# Nanobody design against an Actinomycetes UPF0235 protein

An arginine on one of the target's β-strands is the most distinctive residue of this site: in the starting complex it meets an aromatic, an acidic and a basic side chain of the binder at once. The target is UPF0235 protein SAMN05192558_10534, from Actinomycetes, and the binder is a nanobody (VHH). All structures and outcomes here are computed, and none is measured.

Target sequence: MVFRFGVRVKPGARKSKVGGRWTDALVVAVAAPAVEGKANEAVRRALAAAFGVRRQDIHIVTGDRGRDKVVEIDPPPDDAKSTLDRLLDER

Starting nanobody: EVQLVESGGGLVQPGRSLTLSCAASGFTLKRSFVGWYRQAPGKQRELVAAIIRTFTVYADSVKGRFTISRDNAKNSIYLQMNSLRPEDTALYYCAADYKSRGYTRYWGQGTQVTVSS

The predicted pose of the binder on its target:
Amino acid sequence: MVFRFGVRVKPGARKSKVGGRWTDALVVAVAAPAVEGKANEAVRRALAAAFGVRRQDIHIVTGDRGRDKVVEIDPPPDDAKSTLDRLLDER
Amino acid sequence: EVQLVESGGGLVQPGRSLTLSCAASGFTLKRSFVGWYRQAPGKQRELVAAIIRTFTVYADSVKGRFTISRDNAKNSIYLQMNSLRPEDTALYYCAADYKSRGYTRYWGQGTQVTVSS
């Protein structure tokens, strides 16, 4: 099975950080620039660390050239939903 | 029983509009990840648009032309498709994640959209 959620990416941050809510999306701040797919790899690394999974388990399924993405975790960890809820409620 | 039923497909000329509907029964959509997917012959199924409460996401190929929406009172989602092009021809499916079975995804039967002169 696959766990899906929405992500708002903030590229060019001073530090990477996963946490906070933008509408109903999880905020992912990354240091990588918003060009040439570099932000996508930084997002996968940050989410893998935050959910305690391997980077290869994180897939960015769709999104425009903007910052709004759909992310999948496959296979999902047992605590995927509770982890997402905690991260959404940070700050 | 969980069901998703699509409707609204058809044959239309380029530049015209269609509205697809997806009615859900057996569960409520309002907190679910819900999306529209499409599959053209010989291609992989692709996500066209998704809605998660108020957050929406679109494929680059449809942004600005398609709008996803949800009506919680009717337990339905919609896809407004404007400025249709021949490359939008595909079988369109709605899909929802049903939390009571973990992360099980349910699919509708599909509704065909054909854009041709």
């Amino acid at each position: 099975m696959v766990f899906r959620f929405g992500v708002r990416v903030k590229p060019g941050a001073r530090k990477s950080k996963v946490g906070g809510r933008w509408t109903d999306a999880l905020v992912v701040a990354v240091a990588a620039p918003a060009v040439e797919g570099k932000a996508n790899e930084a997002v996968r690394r940050a989410l893998a660390a935050a959910f305690g999974v391997r980077r290869q388990d994180i897939h960015i399924v769709t999104g425009d050239r903007g910052r709004d993405k759909v992310v999948e975790i496959d296979p999902p960890p047992d605590d995927a939903k509770s982890t997402l809820d905690r991260l959404l409620d940070e700050r | 029983e969980v069901q998703l039923v699509e409707s609204g497909g058809g044959l239309v000329q380029p530049g015209r509009s269609l509205t697809l509907s997806c009615a859900a029964s057996g569960f409520t959509l309002k907190r679910s990840f819900v999306g529209w997917y499409r599959q053209a012959p010989g291609k992989q199924r692709e996500l066209v648009a998704a809605i998660i409460r108020t957050f929406t996401v679109y494929a680059d190929s449809v942004k600005g032309r398609f709008t996803i929406s949800r009506d919680n009172a009717k337990n339905s989602i919609y896809l407004q498709m404007n400025s249709l092009r021949p490359e939008d021809t595909a079988l369109y499916y709605c899909a929802a994640d049903y939390k009571s079975r973990g992360y099980t995804r349910y699919w509708g039967q599909g509704t065909q959209v054909t854009v041709s002169s």

Numbering is sequential along each chain and follows no antibody scheme. The arginine is target Arg4, and its nanobody neighbours are Phe33 in CDR1 and Asp97 and Arg105 in CDR3. CDR2 covers target Asp24 and nearby strand residues, including Phe5, Gly6 and Asp68 to Val70. The nanobody framework meets target Thr62, Asp64 and Arg65. Each mutant is made from the best design so far and compared with it.

1. Tyr103Gly, in CDR3, scores about level with the starting design. The tyrosine lies against target Val2, Phe3 and Pro76, whereas glycine only grazes Met1 and Val2. Binder Ile52 also loses its contact with target Phe5. Since a whole ring can go without apparent cost, its packing probably contributes little. The starting design stays.

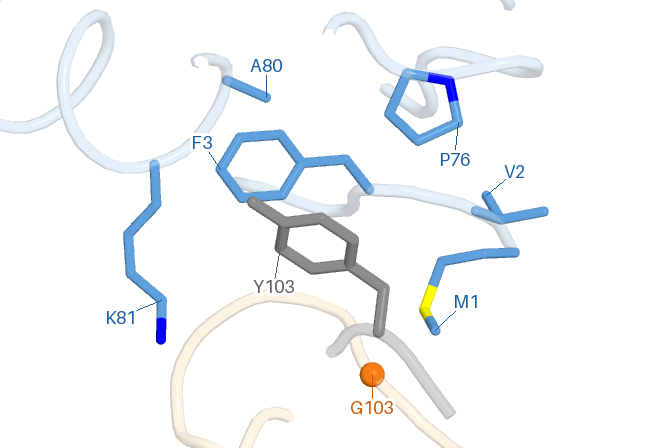
Tyr103Gly near target Val2, Phe3 and Pro76, with the old side chain in gray, the new residue in orange and target residues in blue. Throughout, dashed lines are the polar contacts of just the one model drawn; the text counts only contacts that most of the models share.

2. Arg105Gln, in CDR3, makes predicted binding stronger. The binder's arginine rests against target Arg4, placing two positive charges together, while neutral glutamine forms a hydrogen bond to it. Elsewhere, binder Leu47 gains a backbone hydrogen bond to target Thr62, and binder Phe55 reaches target Trp22. Replacing a repulsive neighbour with an uncharged polar partner is the likely benefit. This mutant becomes the best design so far.

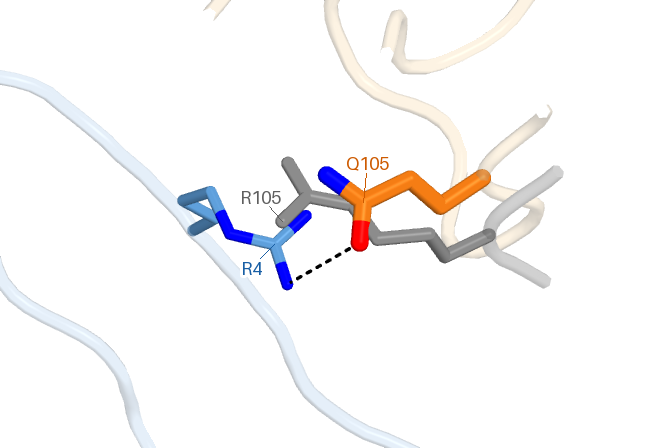
Arg105Gln beside target Arg4.

3. Ile52His, in CDR2, scores below the best design so far. Isoleucine makes a nonpolar contact with target Phe5, but histidine leaves that ring and only brushes Asp24. Binder Phe55 also loses target Trp22. New contacts, from binder Phe33 to target Phe5 and from binder Arg101 to target Phe3 and Leu84, do not make up the difference. A polar ring seems to suit this spot less well than a branched hydrocarbon, and Ile52 is retained.

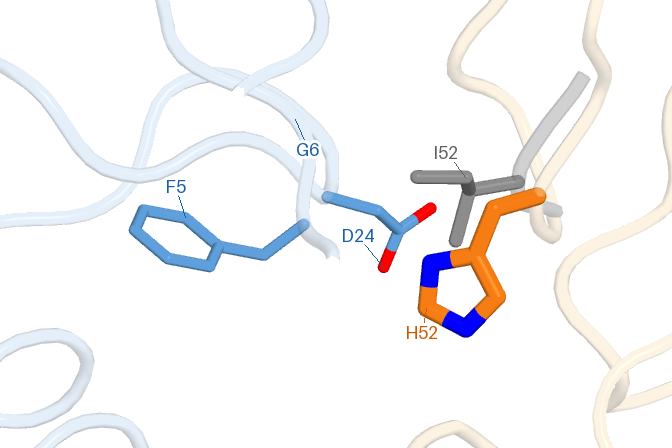
Ile52His with target Phe5, Gly6 and Asp24.

4. Phe55Tyr + Val57Gln, both in CDR2, is heavily disfavored by the calculation. Before the swaps, Phe55 sits among target Gly6, Trp22, Asp24, Ala25 and Asp68, and Val57 lies against Thr62 and Asp68 to Val70. The mutant cannot be placed reliably on the target, so its contacts are unknown. Both swaps add size and polarity to a closely fitted surface that may have no room for them. Either could be responsible, and neither is kept.

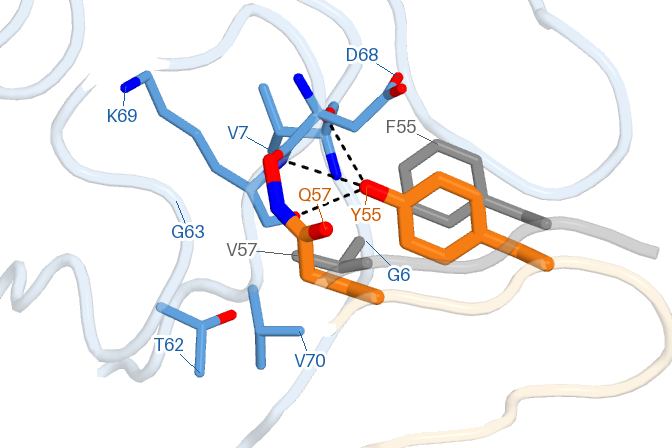
Phe55Tyr + Val57Gln with target Gly6, Thr62 and Asp68 to Val70.

5. With Gln105Glu, the modelled interaction gets much weaker. The glutamine's hydrogen bond to target Arg4 disappears, and glutamate makes only a glancing contact with target Met1. An acid might be expected to pair with the arginine, but no such salt bridge forms. One possibility is that a second negative charge is unwelcome where binder Asp97 already pairs with Arg4, though the contacts do not explain so large a drop. Gln105 stays.

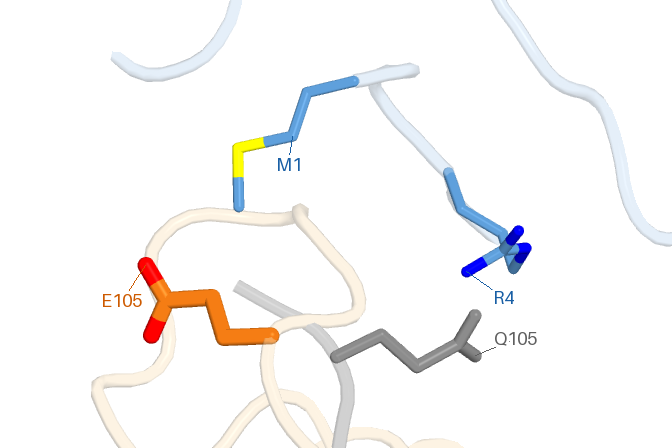
Gln105Glu with target Met1 and Arg4.

6. Arg53Tyr + Tyr103Pro, in CDR2 and CDR3, weakens predicted binding. Tyrosine at 53 still touches target Asp24 but cannot reproduce the arginine's salt bridge. Proline at 103 keeps contact with target Met1 and gives up Phe3. The lost charge pair is a plausible cause, as is the restriction that proline puts on the loop backbone, and this mutant does not separate them. Both swaps are dropped.

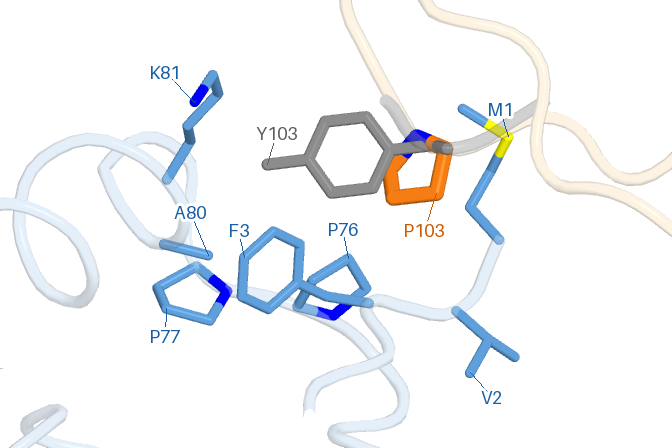
Tyr103Pro near target Met1, Val2, Phe3 and Pro76.

7. Ile52Tyr + Arg101Trp, in CDR2 and CDR3, scores below the best design so far. Residue 52 shifts from target Phe5 to Asp24. Where Arg101 only skims target Phe3 and Lys81, tryptophan settles against Phe5, Gly6 and Leu84 and donates a hydrogen bond to the Asp24 backbone. Its neighbours change too: binder Ser100 and Thr104 gain hydrogen bonds to target Lys81 and Arg4, while binder Gln105 loses its bond to Arg4 and binder Val57 loses target Asp68. The two large rings may displace better interactions than they create, and neither is carried forward.

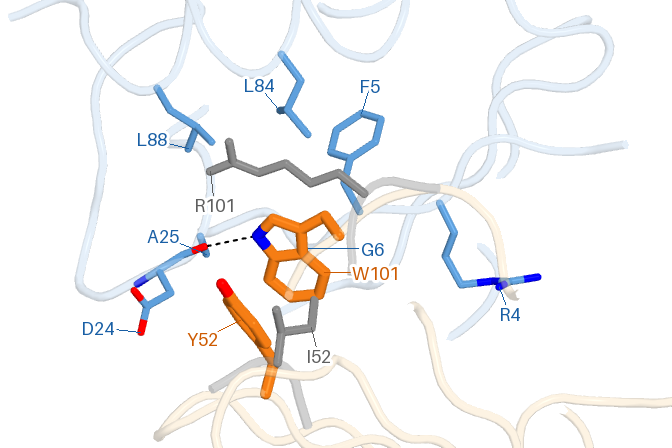
Ile52Tyr + Arg101Trp with target Phe5, Gly6, Asp24 and Leu84.

8. Ala50Val + Arg53Asn, both in CDR2, is disfavored by the calculation. Valine makes fuller contact with target Val70 than alanine does, and asparagine exchanges the salt bridge to target Asp24 for a hydrogen bond. The backbone hydrogen bond from binder Leu47 to target Thr62 is lost, along with the contact between binder Phe55 and target Trp22. Removing the charge at 53 again accompanies a decline, but extra bulk at 50 could also disturb the fit. The pair is set aside.

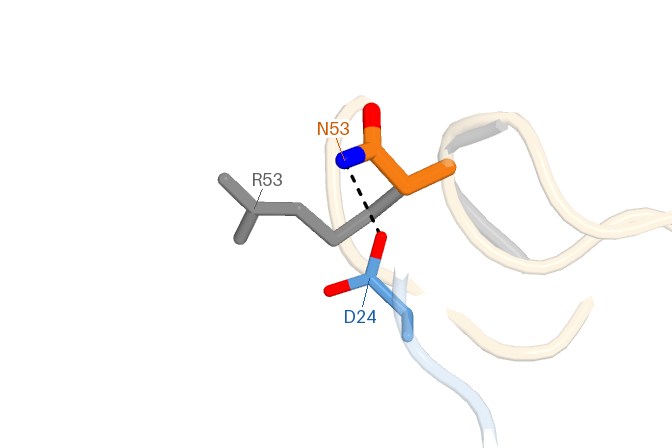
Arg53Asn beside target Asp24.

9. With Val57Ala + Arg101Tyr, in CDR2 and CDR3, the modelled interaction gets stronger. Alanine keeps target Asp68 and Lys69 but lets go of Thr62 and Val70. Tyrosine rests against target Lys81, which the arginine hardly reaches. Binder Tyr58 gains a backbone-to-backbone hydrogen bond with target Gly63, although binder Asp60 comes near the like-charged target Asp64 and Phe55 loses target Trp22. A smaller residue at 57 may let the backbones approach, and a neutral ring may suit the lysine better than another positive charge. Both swaps enter the best design so far.

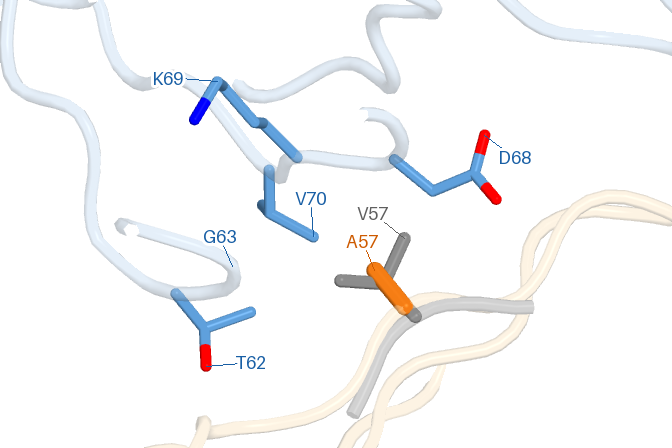
Val57Ala with target Thr62, Gly63 and Asp68 to Val70.

10. Thr54Ser, in CDR2, leaves predicted binding about the same. Threonine hydrogen-bonds to target Asp24 through both backbone and side chain, and serine keeps only the backbone bond. Binder Asp60 gains a salt bridge with target Arg65. The threonine's methyl group appears dispensable, but with no improvement the design keeps Thr54.

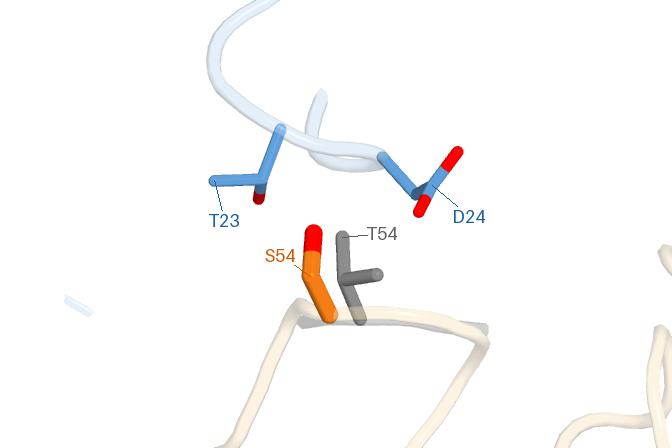
Thr54Ser with target Thr23 and Asp24.

11. Tyr101Thr scores on a par with the best design so far. The ring's contact with target Lys81 gives way to faint contacts with Phe3 and Lys81, so aromatic packing here seems unnecessary. The gain in mutant 9 may instead come from Ala57, from removing the arginine at 101, or from both. Tyr101 remains.

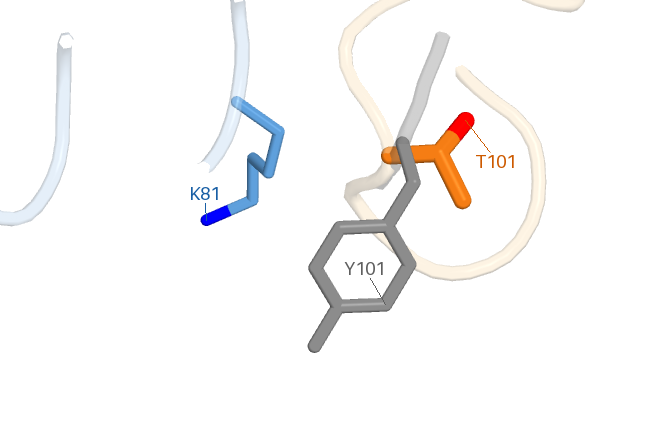
Tyr101Thr beside target Lys81.

12. Thr54Ser + Tyr103Gly is neither favored nor disfavored by the calculation. This time serine makes both hydrogen bonds to target Asp24, and binder Asp60 again pairs with target Arg65. Glycine trades the tyrosine's contact with target Met1 for a light touch on Met1 and Val2. Two swaps that are tolerated separately are also tolerated together, and neither is adopted.

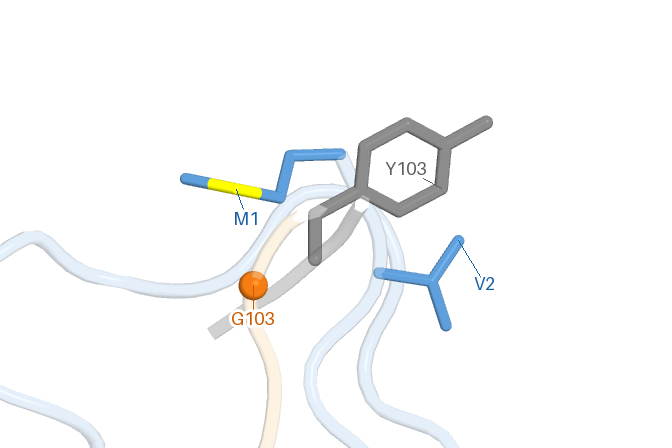
Tyr103Gly with target Met1 and Val2.

13. Ser100Trp, in CDR3, makes no clear difference to the modelled interaction. Neither serine nor tryptophan holds a consistent contact with the target. A large hydrophobic side chain presumably offers nothing unless it finds a surface to cover. Ser100 stays.

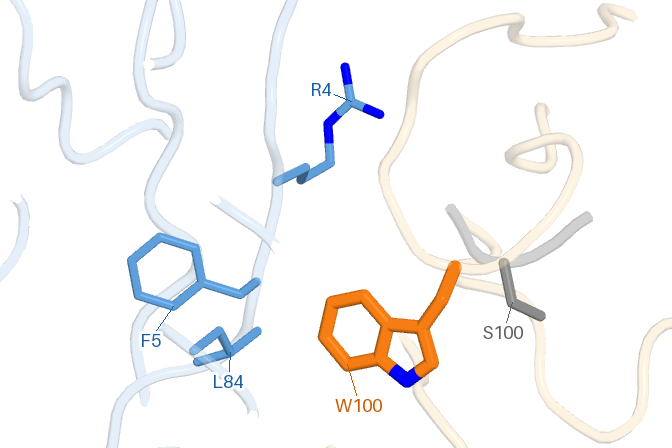
Ser100Trp with target Arg4, Phe5 and Leu84.

14. Asp97Gln, in CDR3, scores far below the best design so far. The salt bridge with target Arg4 becomes a hydrogen bond from a neutral amide. CDR3 makes new hydrogen bonds, from Tyr101 to target Asp85 and between the backbones of Gly102 and target Arg4, while its Lys99 comes close to the like-charged target Lys81. In CDR2, Thr54 and Phe55 both lose hold of target Asp24. Such distant effects from one swap suggest that the charge pair helps position the whole nanobody. Asp97 is retained.

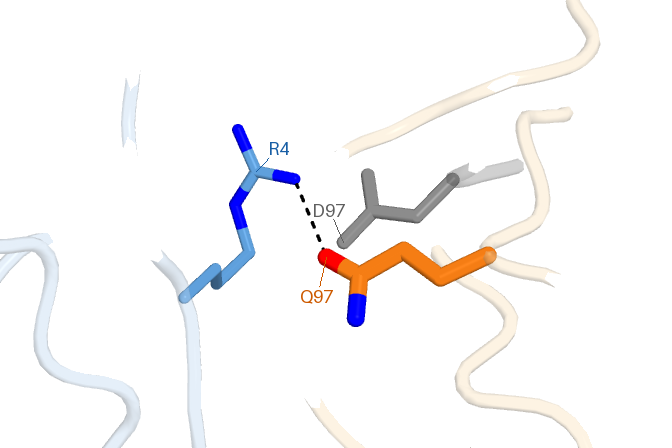
Asp97Gln beside target Arg4.

15. With Asp97Glu + Gly102Glu, both in CDR3, predicted binding is essentially unchanged. Glutamate at 97 preserves the salt bridge to target Arg4, and binder Gln105 now leans on that arginine. Residue 102 stays peripheral, grazing target Val2 and Phe3 as glycine, and Val2 and Lys81 as glutamate. Charge seems to matter more than exact length at 97. The swaps are not carried forward.

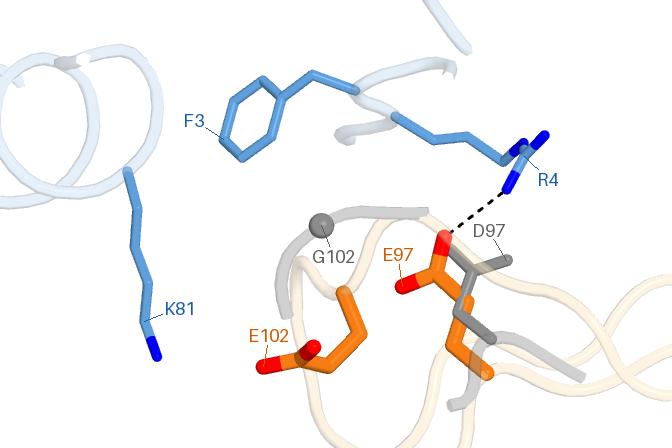
Asp97Glu + Gly102Glu with target Phe3, Arg4 and Lys81.

16. Tyr103Arg scores about the same as the best design so far. Tyrosine lies against target Met1, and arginine only just reaches it. This edge of the interface, at the target's N-terminus, appears to accept a positive charge as readily as the loss of a side chain. Tyr103 stays.

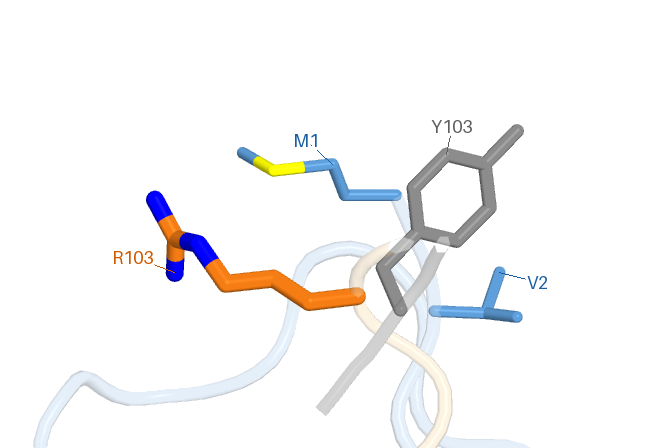
Tyr103Arg with target Met1 and Val2.

17. Thr56Ile + Asp97Arg, in CDR2 and CDR3, makes predicted binding much weaker. Beforehand, Thr56 has only marginal contact with target Asp68, while Asp97 pairs with target Arg4. The calculation finds no dependable binding arrangement for the mutant. Turning an attraction into a repulsion at 97 is the likely cause and agrees with mutant 14, although a contribution from Ile56 cannot be excluded. Both swaps are discarded.

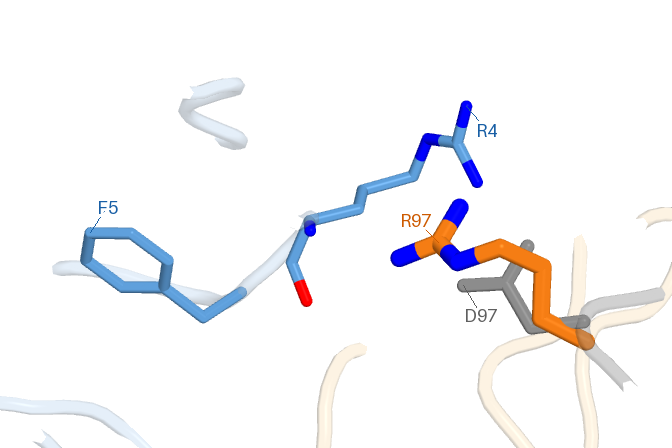
Asp97Arg with target Arg4 and Phe5, shown with the mutant laid onto the earlier design's pose.

18. Tyr103Phe leaves the modelled interaction about as strong as before. Where tyrosine meets only target Met1, phenylalanine also contacts Val2, Phe3 and Pro76, and binder Asp60 gains the salt bridge with target Arg65. The broader nonpolar contact brings no evident benefit, which fits the earlier single swaps at 103. It is not adopted.

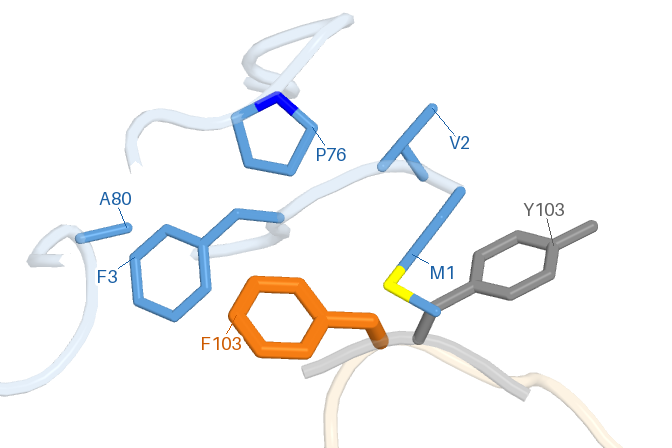
Tyr103Phe with target Met1, Val2, Phe3 and Pro76.

The best design overall is mutant 9, which carries Val57Ala + Arg101Tyr + Arg105Gln. It scores far above the starting design, and its interface is predicted with confidence.

Final nanobody: EVQLVESGGGLVQPGRSLTLSCAASGFTLKRSFVGWYRQAPGKQRELVAAIIRTFTAYADSVKGRFTISRDNAKNSIYLQMNSLRPEDTALYYCAADYKSYGYTQYWGQGTQVTVSS

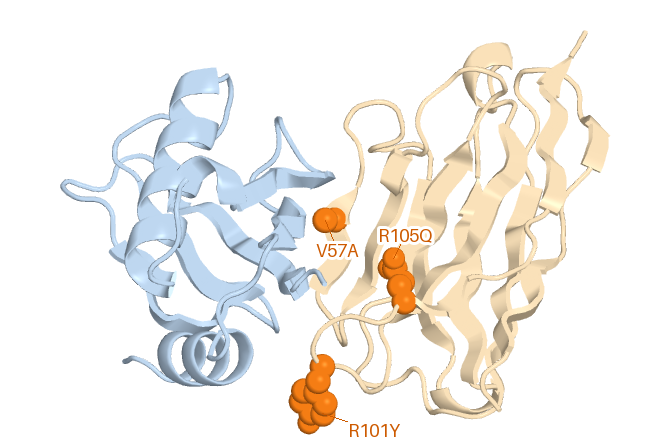
The final complex, with the target in pale blue, the nanobody in pale orange and the side chains that differ from the start as orange spheres.

The predictions favor a binder with well-matched charges around target Arg4. Binder position 97 calls for an acid, with aspartate or glutamate keeping the salt bridge. At 105, neutral glutamine is favored over both arginine and glutamate. Its hydrogen bond is not among the final design's main contacts, so avoiding an unsuitable charge may be what counts.

CDR2 carries much of the remaining interface. The favored arrangement has aliphatic Ile52 against target Phe5, with Arg53 and a small hydroxyl residue at 54 beside target Asp24. Phe55 sits among target Gly6, Ala25 and Asp68, and a small nonpolar residue at 57 accompanies backbone hydrogen bonds to target Thr62 and Gly63. The preferences at 53, 55 and 57 are less certain because they rest on paired swaps, and Arg53 touches Asp24 without a salt bridge in the final model.

Binder positions 100, 101 and 103 tolerate the single swaps tried, and none of those improves the prediction. The calculation argues mainly against removing or reversing the charge at 97, placing a charge at 105, putting polar rings at 52, and making 55 and 57 larger and more polar together.